Designing a minibinder against RecR

The target is recombination protein RecR from Leptospira borgpetersenii serovar Hardjo-bovis.

Target sequence: MANHLLEEMVDALSSLPGIGRKSAFRISFHLLRLEQGHFNHFIHQLTNTKNKIKFCKRCGSYAETEICNICTSEKRDTHTFCVVEQPEDIFFIENTREFHGKYHVLNGVISPLEGIGPKDLRIKELLERIEPEQIKEVLVATNPTLEGDATADYLASQLKPLSVDVTRIAYGITVGGSIELADQYTLGRAIRSRLQL

Starting binder sequence: DRRDLRRRLRRFLREIDNPRLRRAVEEFFEAEVPPDIPDDEIEAFALVVNVAYRRLSRAGDPDATQTIELRGYELVLRRRQ

The two are predicted to dock like this:
Amino acid sequence: MANHLLEEMVDALSSLPGIGRKSAFRISFHLLRLEQGHFNHFIHQLTNTKNKIKFCKRCGSYAETEICNICTSEKRDTHTFCVVEQPEDIFFIENTREFHGKYHVLNGVISPLEGIGPKDLRIKELLERIEPEQIKEVLVATNPTLEGDATADYLASQLKPLSVDVTRIAYGITVGGSIELADQYTLGRAIRSRLQL
Amino acid sequence: DRRDLRRRLRRFLREIDNPRLRRAVEEFFEAEVPPDIPDDEIEAFALVVNVAYRRLSRAGDPDATQTIELRGYELVLRRRQ
Repeated sequence: MANHLLEEMVDALSSLPGIGRKSAFRISFHLLRLEQGHFNHFIHQLTNTKNKIKFCKRCGSYAETEICNICTSEKRDTHTFCVVEQPEDIFFIENTREFHGKYHVLNGVISPLEGIGPKDLRIKELLERIEPEQIKEVLVATNPTLEGDATADYLASQLKPLSVDVTRIAYGITVGGSIELADQYTLGRAIRSRLQL
Repeated sequence: DRRDLRRRLRRFLREIDNPRLRRAVEEFFEAEVPPDIPDDEIEAFALVVNVAYRRLSRAGDPDATQTIELRGYELVLRRRQ
């Protein structure tokens, strides 16, 4: 059935990552069936979040305030940074409950294809935070790609003169997984990084 | 301007640790890449090629490769026999 309003709605939803045209139709019909009050509430929640969310001026995370709750927390390990590529990464690392320090968002990685060099990342901002915040360790949690590793190596070279301990997030086979199913590069890296008992 | 490109290459390709690799990369850029390539692309490539080289140096598989993309080019690194 050709309907210009429906097609425009489906097109808008289809632009979202992971949403194909079939899913966009299903979402569209669900939204159209909602009672107007429920629909208005849904749209208001989206609009309100988009209009009010901002980026922390200190670390670059998603924040409701100028400086985020993590940066202002006195209960955290204030001497350790975890450096991430994107603000979203903070959510995943926080969910593990294994990291109790503070964050810094780079907003990307070094990328020849995209023309992104170190100056295009929030690296200067990171370096400027080290002394005032008395940082002793920087954990680099970029992805284990060529670009993520290059970014980690560059950060290490910049932080070494500041007497900061630079660590790299570890890679290994999945907990409960098997050697047989591990990617060859990942397994090789895990072997090279073996721990003494 | 090729003289300007050569100067910028010398500056940014210092990041490449291995002298033979650095020389090969310089020759490639001088021969194949337009002289108006942005500094950020040169610097990013130098930093990434170091990682690619180290991965190949540590690889057990003699047929291992690493691929680095630039705008308009795809460079494949592999160990020589």

All structures and binding changes here are computed predictions, not measurements.

1. The starting binder is the initial working design, which is replaced only when a variant improves on it. D40E/R80Y changes its D40, which lies in helix 3 against target G117 and near the like-charged D120, and its loop residue R80, which has no stable target contact. Is the variant's binding stronger or weaker? Prediction: Neither; about equal. E40 loses the G117 contact and stays near D120, so any repulsion probably persists. Y80 makes no lasting contact, and neither mutation is kept.

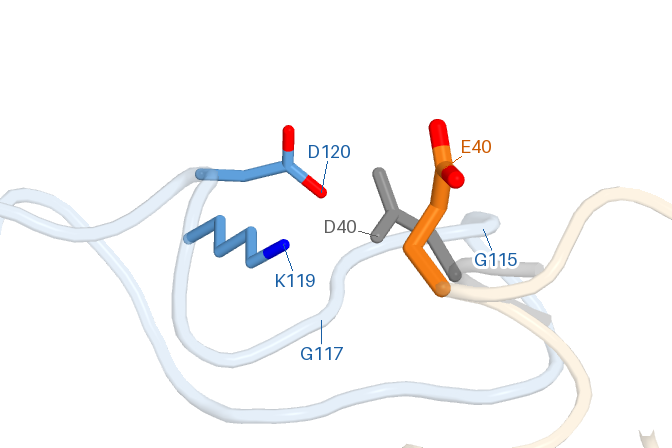
D40E near target G115, G117, K119 and D120, with the old side chain gray, the new one orange and target residues blue. Each close-up shows one of several predicted models, with close polar atoms joined by dashes; some don't hold up in repeat predictions, and the text doesn't count them.

2. E43F/L47D/R55N alters helix 3. Binder E43 rests on target P118, and L47 on target I110, P118 and Y154. Binder R55 forms a salt bridge with target D149, lies against L146, and hydrogen-bonds to Y185 and the P144 and T145 backbone. Does this variant bind less well than the working design? Prediction: Yes, far less well. No reliable bound arrangement emerges. Placing a charge on a hydrophobic patch and removing the arginine's bonds are both plausible causes.

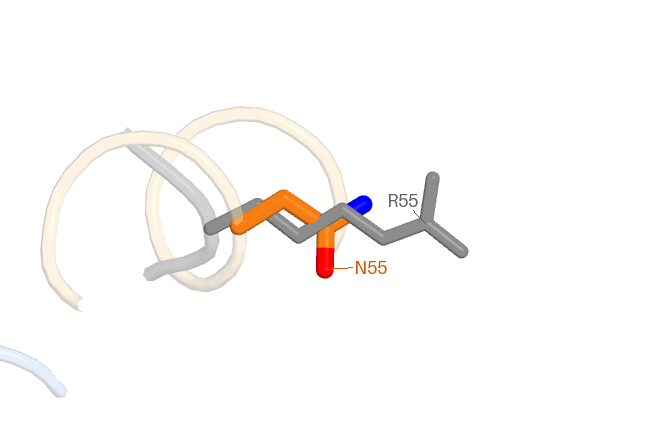
R55N, with the earlier binder superimposed on the variant's pose.

3. F45Y/R54H/R55K/E69I replaces binder F45, which sits on target P112; R54 and R55, which pair with target D153 and D149; and E69 in strand 1, whose backbone bonds to that of target L113. True or false: the variant would outperform the working design. Prediction: False, it would underperform badly. The binder docks differently, with K55 pairing with target E147, H54 grazing target L146, and Y45 and I69 making no stable contact. The original salt bridges may help hold helix 3 in position.

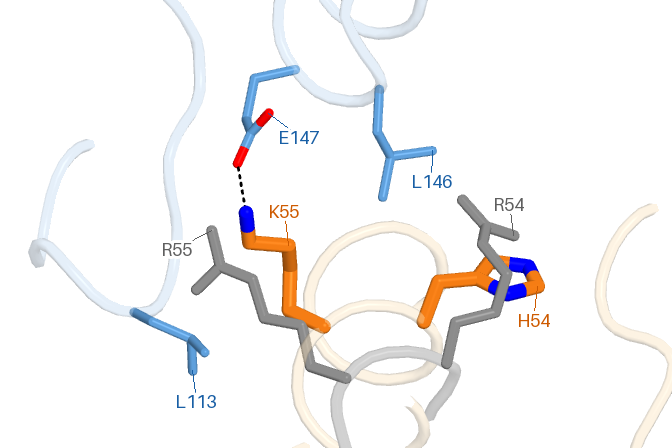
R55K and R54H with target L113, L146 and E147, the earlier binder overlaid on the variant's pose.

4. A44V/L47S/T67F changes binder A44, which lies against target S111 and P112; L47, on target I110, P118 and Y154; and T67 in strand 1, which brushes target L146. Does it compromise recognition of the target? Prediction: Yes, severely. The binder cannot be placed with confidence. Serine probably covers the hydrophobic patch poorly, though crowding by the larger valine or phenylalanine could also contribute.

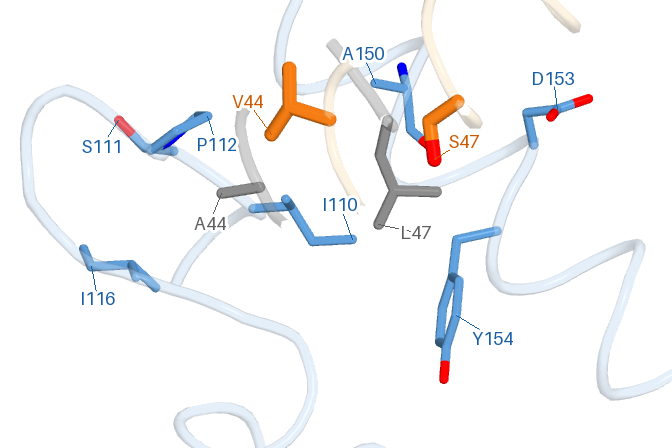
L47S and A44V with target I110, S111, P112, I116, A150, D153 and Y154.

5. F45Y/R55W/R58D/I68R replaces binder F45, on target P112; R55, paired with target D149; R58, near the like-charged target R192; and I68 in strand 1, which skims target P112 and L146. Is binding tightened or loosened? Prediction: Greatly loosened, by the look of it. The modelled complex is too uncertain to show contacts. Tryptophan cannot reproduce the arginine's salt bridge, which is one possible cause among these mutations.

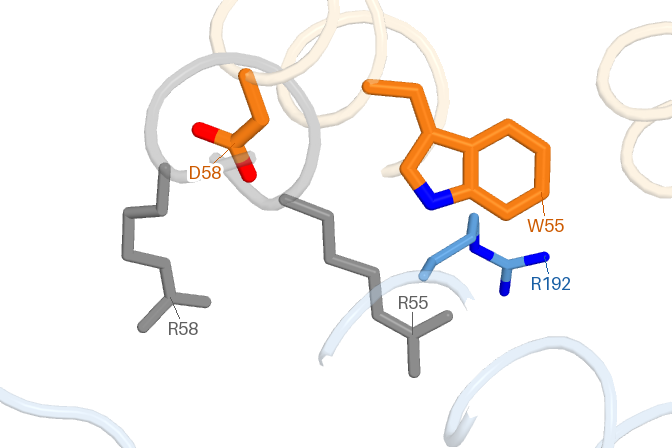
R55W and R58D with target R192, the earlier binder overlaid on the variant's pose.

6. R55E/R58E/T67D puts acids at binder R55, the partner of target D149; R58, near target R192; and T67, at the edge of target L146. Is binding lost? Prediction: Yes, binding declines. E55 forms salt bridges with target R189 and R192, but sits near the negative D149 and lacks the arginine's hydrogen bonds. E58 and D67 make only glancing contact, and binder E69 loses its backbone bond to target L113. The new charge pairs apparently do not repay these losses.

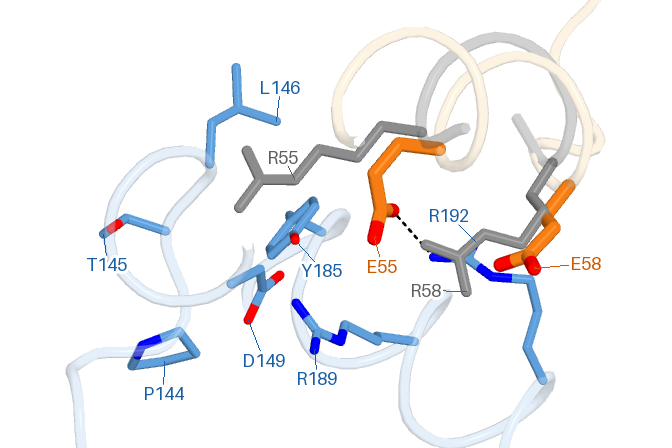
R55E and R58E with target P144, T145, L146, D149, Y185, R189 and R192.

7. E41V/V48L changes binder E41, which rests on target G115, and V48, which meets target P112, L146 and E147 from the middle of helix 3. Pick the right word for this variant's binding: stronger or weaker? Prediction: Stronger. L48 keeps the valine's contacts and also reaches target I110 and A150, while V41 settles on target P112. Fuller hydrophobic packing is the likely reason, although the two mutations' effects cannot be separated. This variant becomes the working design.

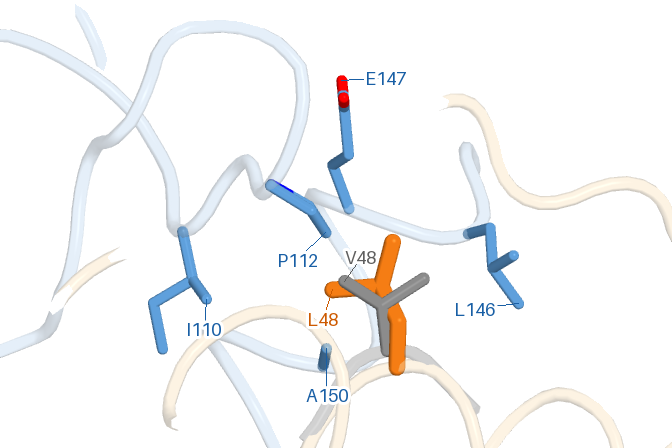
V48L with target I110, P112, L146, E147 and A150.

8. L48V/L70A/E74R shortens binder L48, which spans target I110, P112, L146, E147 and A150, and L70 in strand 1, which now only grazes target P112 and L113. It also reverses the charge of binder E74 in strand 2, which has no stable contact. Does this variant bind less well than the working design? Prediction: Yes, less well. V48 retains only target P112 and L146, and binder V41 slips off P112, although A70 rests on it. This suggests that leucine's extra reach at position 48 matters.

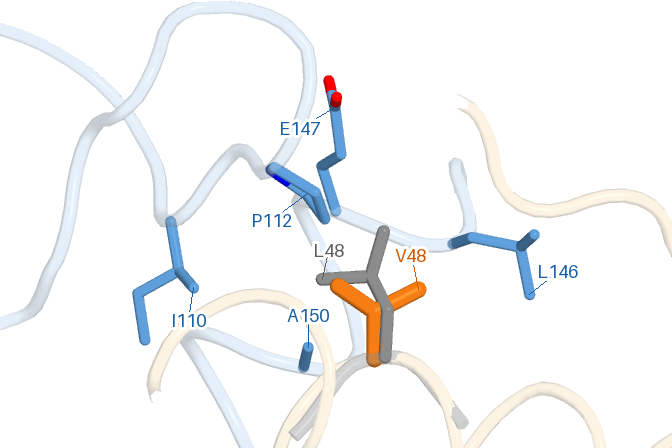
L48V with target I110, P112, L146, E147 and A150.

9. E69F/L70W puts aromatic rings in strand 1, where binder E69 leans on target L113 and bonds to its backbone, and L70 lightly touches target P112 and L113. True or false: the variant would outperform the working design. Prediction: False, it would underperform. Both rings merely brush the target, and the backbone bond disappears. Their bulk may keep the strand from lying close to the target's loop.

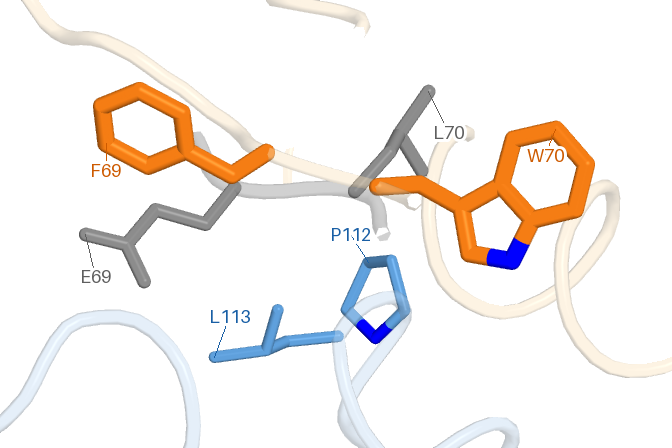
E69F and L70W with target P112 and L113.

10. L48N/L70A/L75R changes binder L48, nestled among target I110, P112, L146, E147 and A150; L70, at the fringe of target P112 and L113; and L75 in strand 2, which has no lasting target contact. Does it compromise recognition? Prediction: Yes, recognition is badly compromised. No dependable docking is found. A polar amide probably suits the largely hydrophobic site around position 48 poorly, and R75 might disturb the binder's own fold.

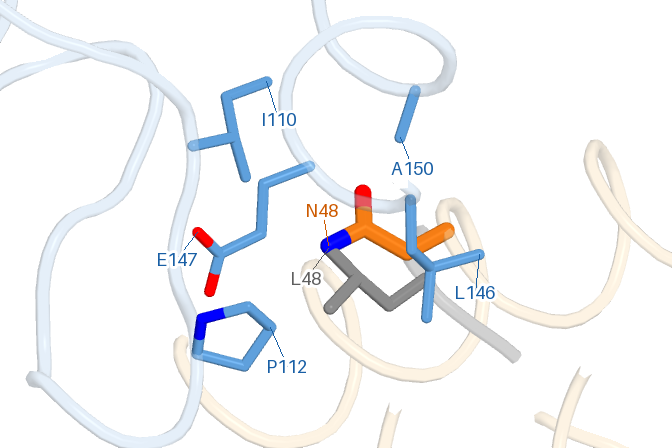
L48N with target I110, P112, L146, E147 and A150.

11. D40N/I42L/F45L/R71I alters binder D40, beside target G117 and D120; I42, without a stable contact; F45, on target P112; and loop residue R71, which skims target L113. Is binding tightened or loosened? Prediction: Loosened, by the look of it. N40 hydrogen-bonds to target D120 and the G115 backbone, L45 stays on P112, and neither L42 nor I71 engages the target. Elsewhere, binder L48 loses target I110 and binder R55 loses its bond to target Y185. These central losses may outweigh the gains, which include new contacts from binder R14, I16 and D17.

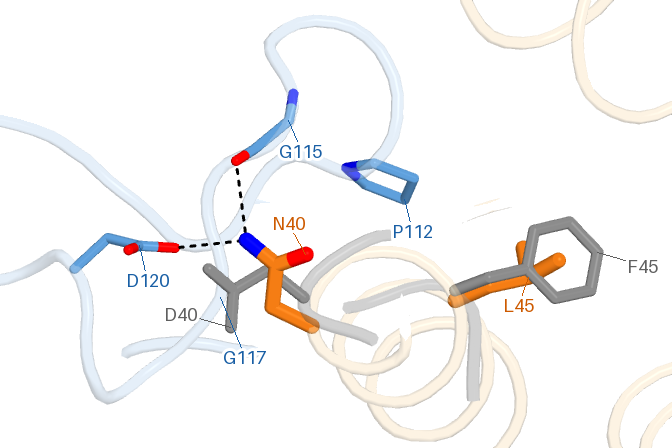
D40N and F45L with target P112, G115, G117 and D120.

12. V41M/L48Y/E69I replaces binder V41, on target P112; L48, in the site lined by target I110, L146 and A150; and E69, backbone-bonded to target L113. Is binding lost? Prediction: Yes, binding declines sharply. The binder's placement is too doubtful to interpret. Tyrosine may be too large and polar for the space leucine fills, but the other mutations could share the blame.

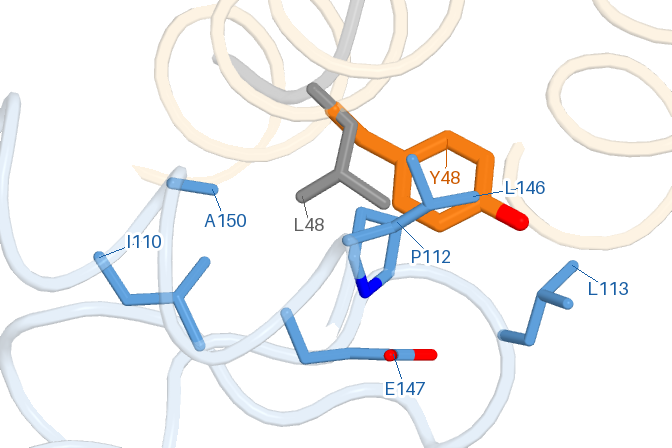
L48Y with target I110, P112, L113, L146, E147 and A150.

13. D40N/R71I/L75R/R79Q changes binder D40, next to target G117 and D120; R71, which brushes target L113; and L75 and loop residue R79, neither in regular contact with the target. Which word fits this variant's binding: stronger or weaker? Prediction: Much weaker. There is no trustworthy pose, and the old contacts do not explain so large a drop. L75R also appears in variant 10, hinting at an effect on the binder's fold.

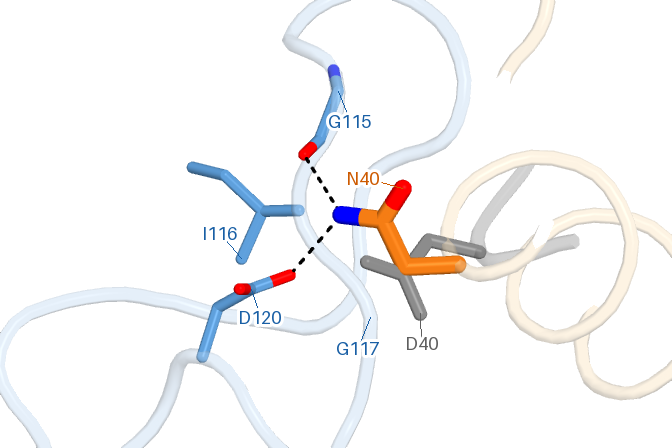
D40N with target G115, I116, G117 and D120.

14. D40N/F45L/V49A/R80Y alters binder D40, on target G117 and near the like-charged D120; F45, on target P112; and V49 in helix 3 and R80, both without stable contacts. Does this variant bind less well than the working design? Prediction: No, it binds better. N40 trades a likely repulsion for hydrogen bonds to target D120 and the G115 backbone, L45 holds P112, and binder Q66 gains target L146. Variant 11 also carries D40N/F45L yet fares worse, so the accompanying mutations seem to matter, in ways their own contacts do not explain. All four mutations enter the working design.

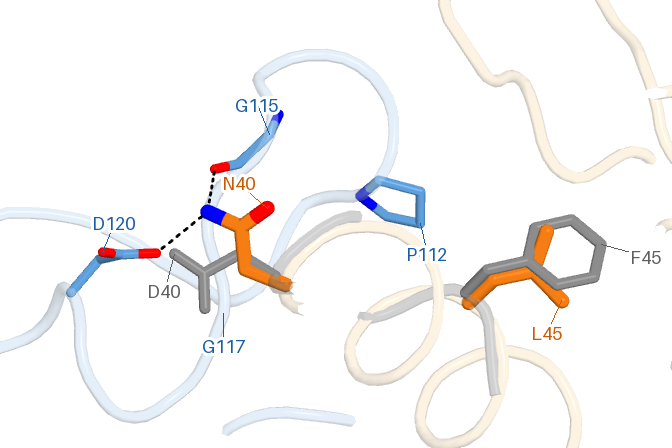
D40N and F45L beside target P112, G115, G117 and D120.

15. N40Q/E69D/L70A changes binder N40, hydrogen-bonded to target G115 and D120; E69, backbone-bonded to target L113; and L70, now resting on target P112. True or false: the variant would outperform the working design. Prediction: True, though only slightly. Q40 gives up the hydrogen bonds, and A70 only grazes the target. However, D69 keeps its backbone bond and leans on L113, while binder R71 gains a backbone bond with target P112. Smaller side chains may let the strand fit more closely against the target's loop. These mutations are kept.

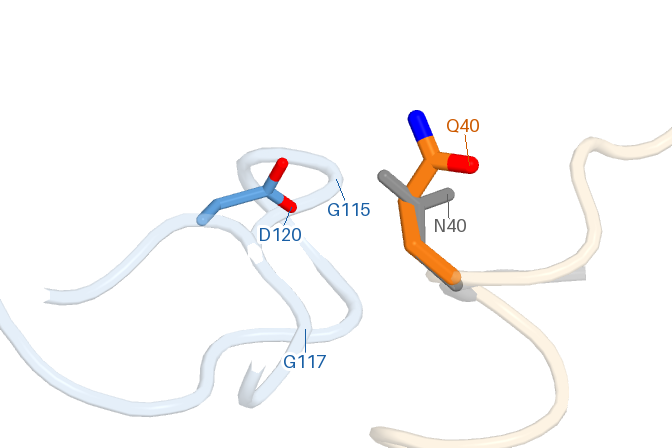
N40Q with target G115, G117 and D120.

The best design overall is variant 15, which carries D40Q/E41V/F45L/V48L/V49A/E69D/L70A/R80Y. It is predicted to bind far better than the starting binder, with a confidently modelled interface.

Final binder sequence: DRRDLRRRLRRFLREIDNPRLRRAVEEFFEAEVPPDIPDQVIEALALLANVAYRRLSRAGDPDATQTIDARGYELVLRRYQ

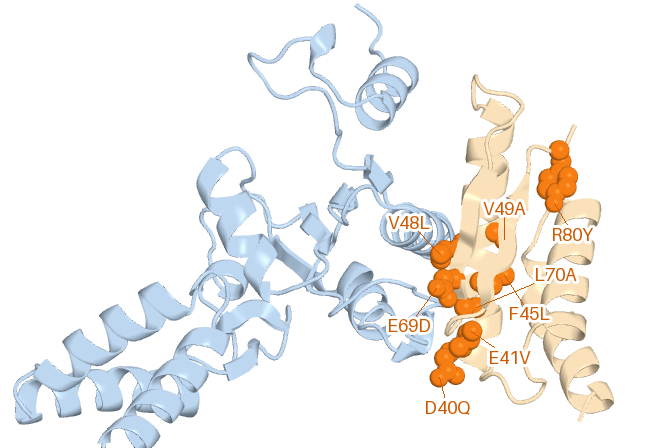
The final complex, with the target pale blue, the binder pale orange and side chains that differ from the start as orange spheres.

What does this target want from a binder? The predictions favor a hydrophobic face on helix 3. Binder L47 covers target I110, P118 and Y154, while L48 reaches target I110, P112, L146 and A150. Around them, binder V41, A44 and L45 gather on target P112, and binder V51 and A52 meet target L146. Further along the helix, arginines are favored at binder positions 54 and 55, pairing with target D153 and D149, with R55 adding hydrogen bonds to target T145 and Y185.

At the edges, the best predicted designs have a neutral amide at binder position 40, near target D120, though this alone does not ensure a gain. Short side chains at binder positions 69 and 70 go with backbone bonds to target P112 and L113, and with a slight predicted advantage.

The predictions disfavor variants with polar or charged residues at binder position 47; valine, asparagine or tyrosine in place of L48; any tested replacement of R55; aromatic rings at both 69 and 70; or R71I or L75R. Every variant combines mutations, so each of these preferences remains an inference.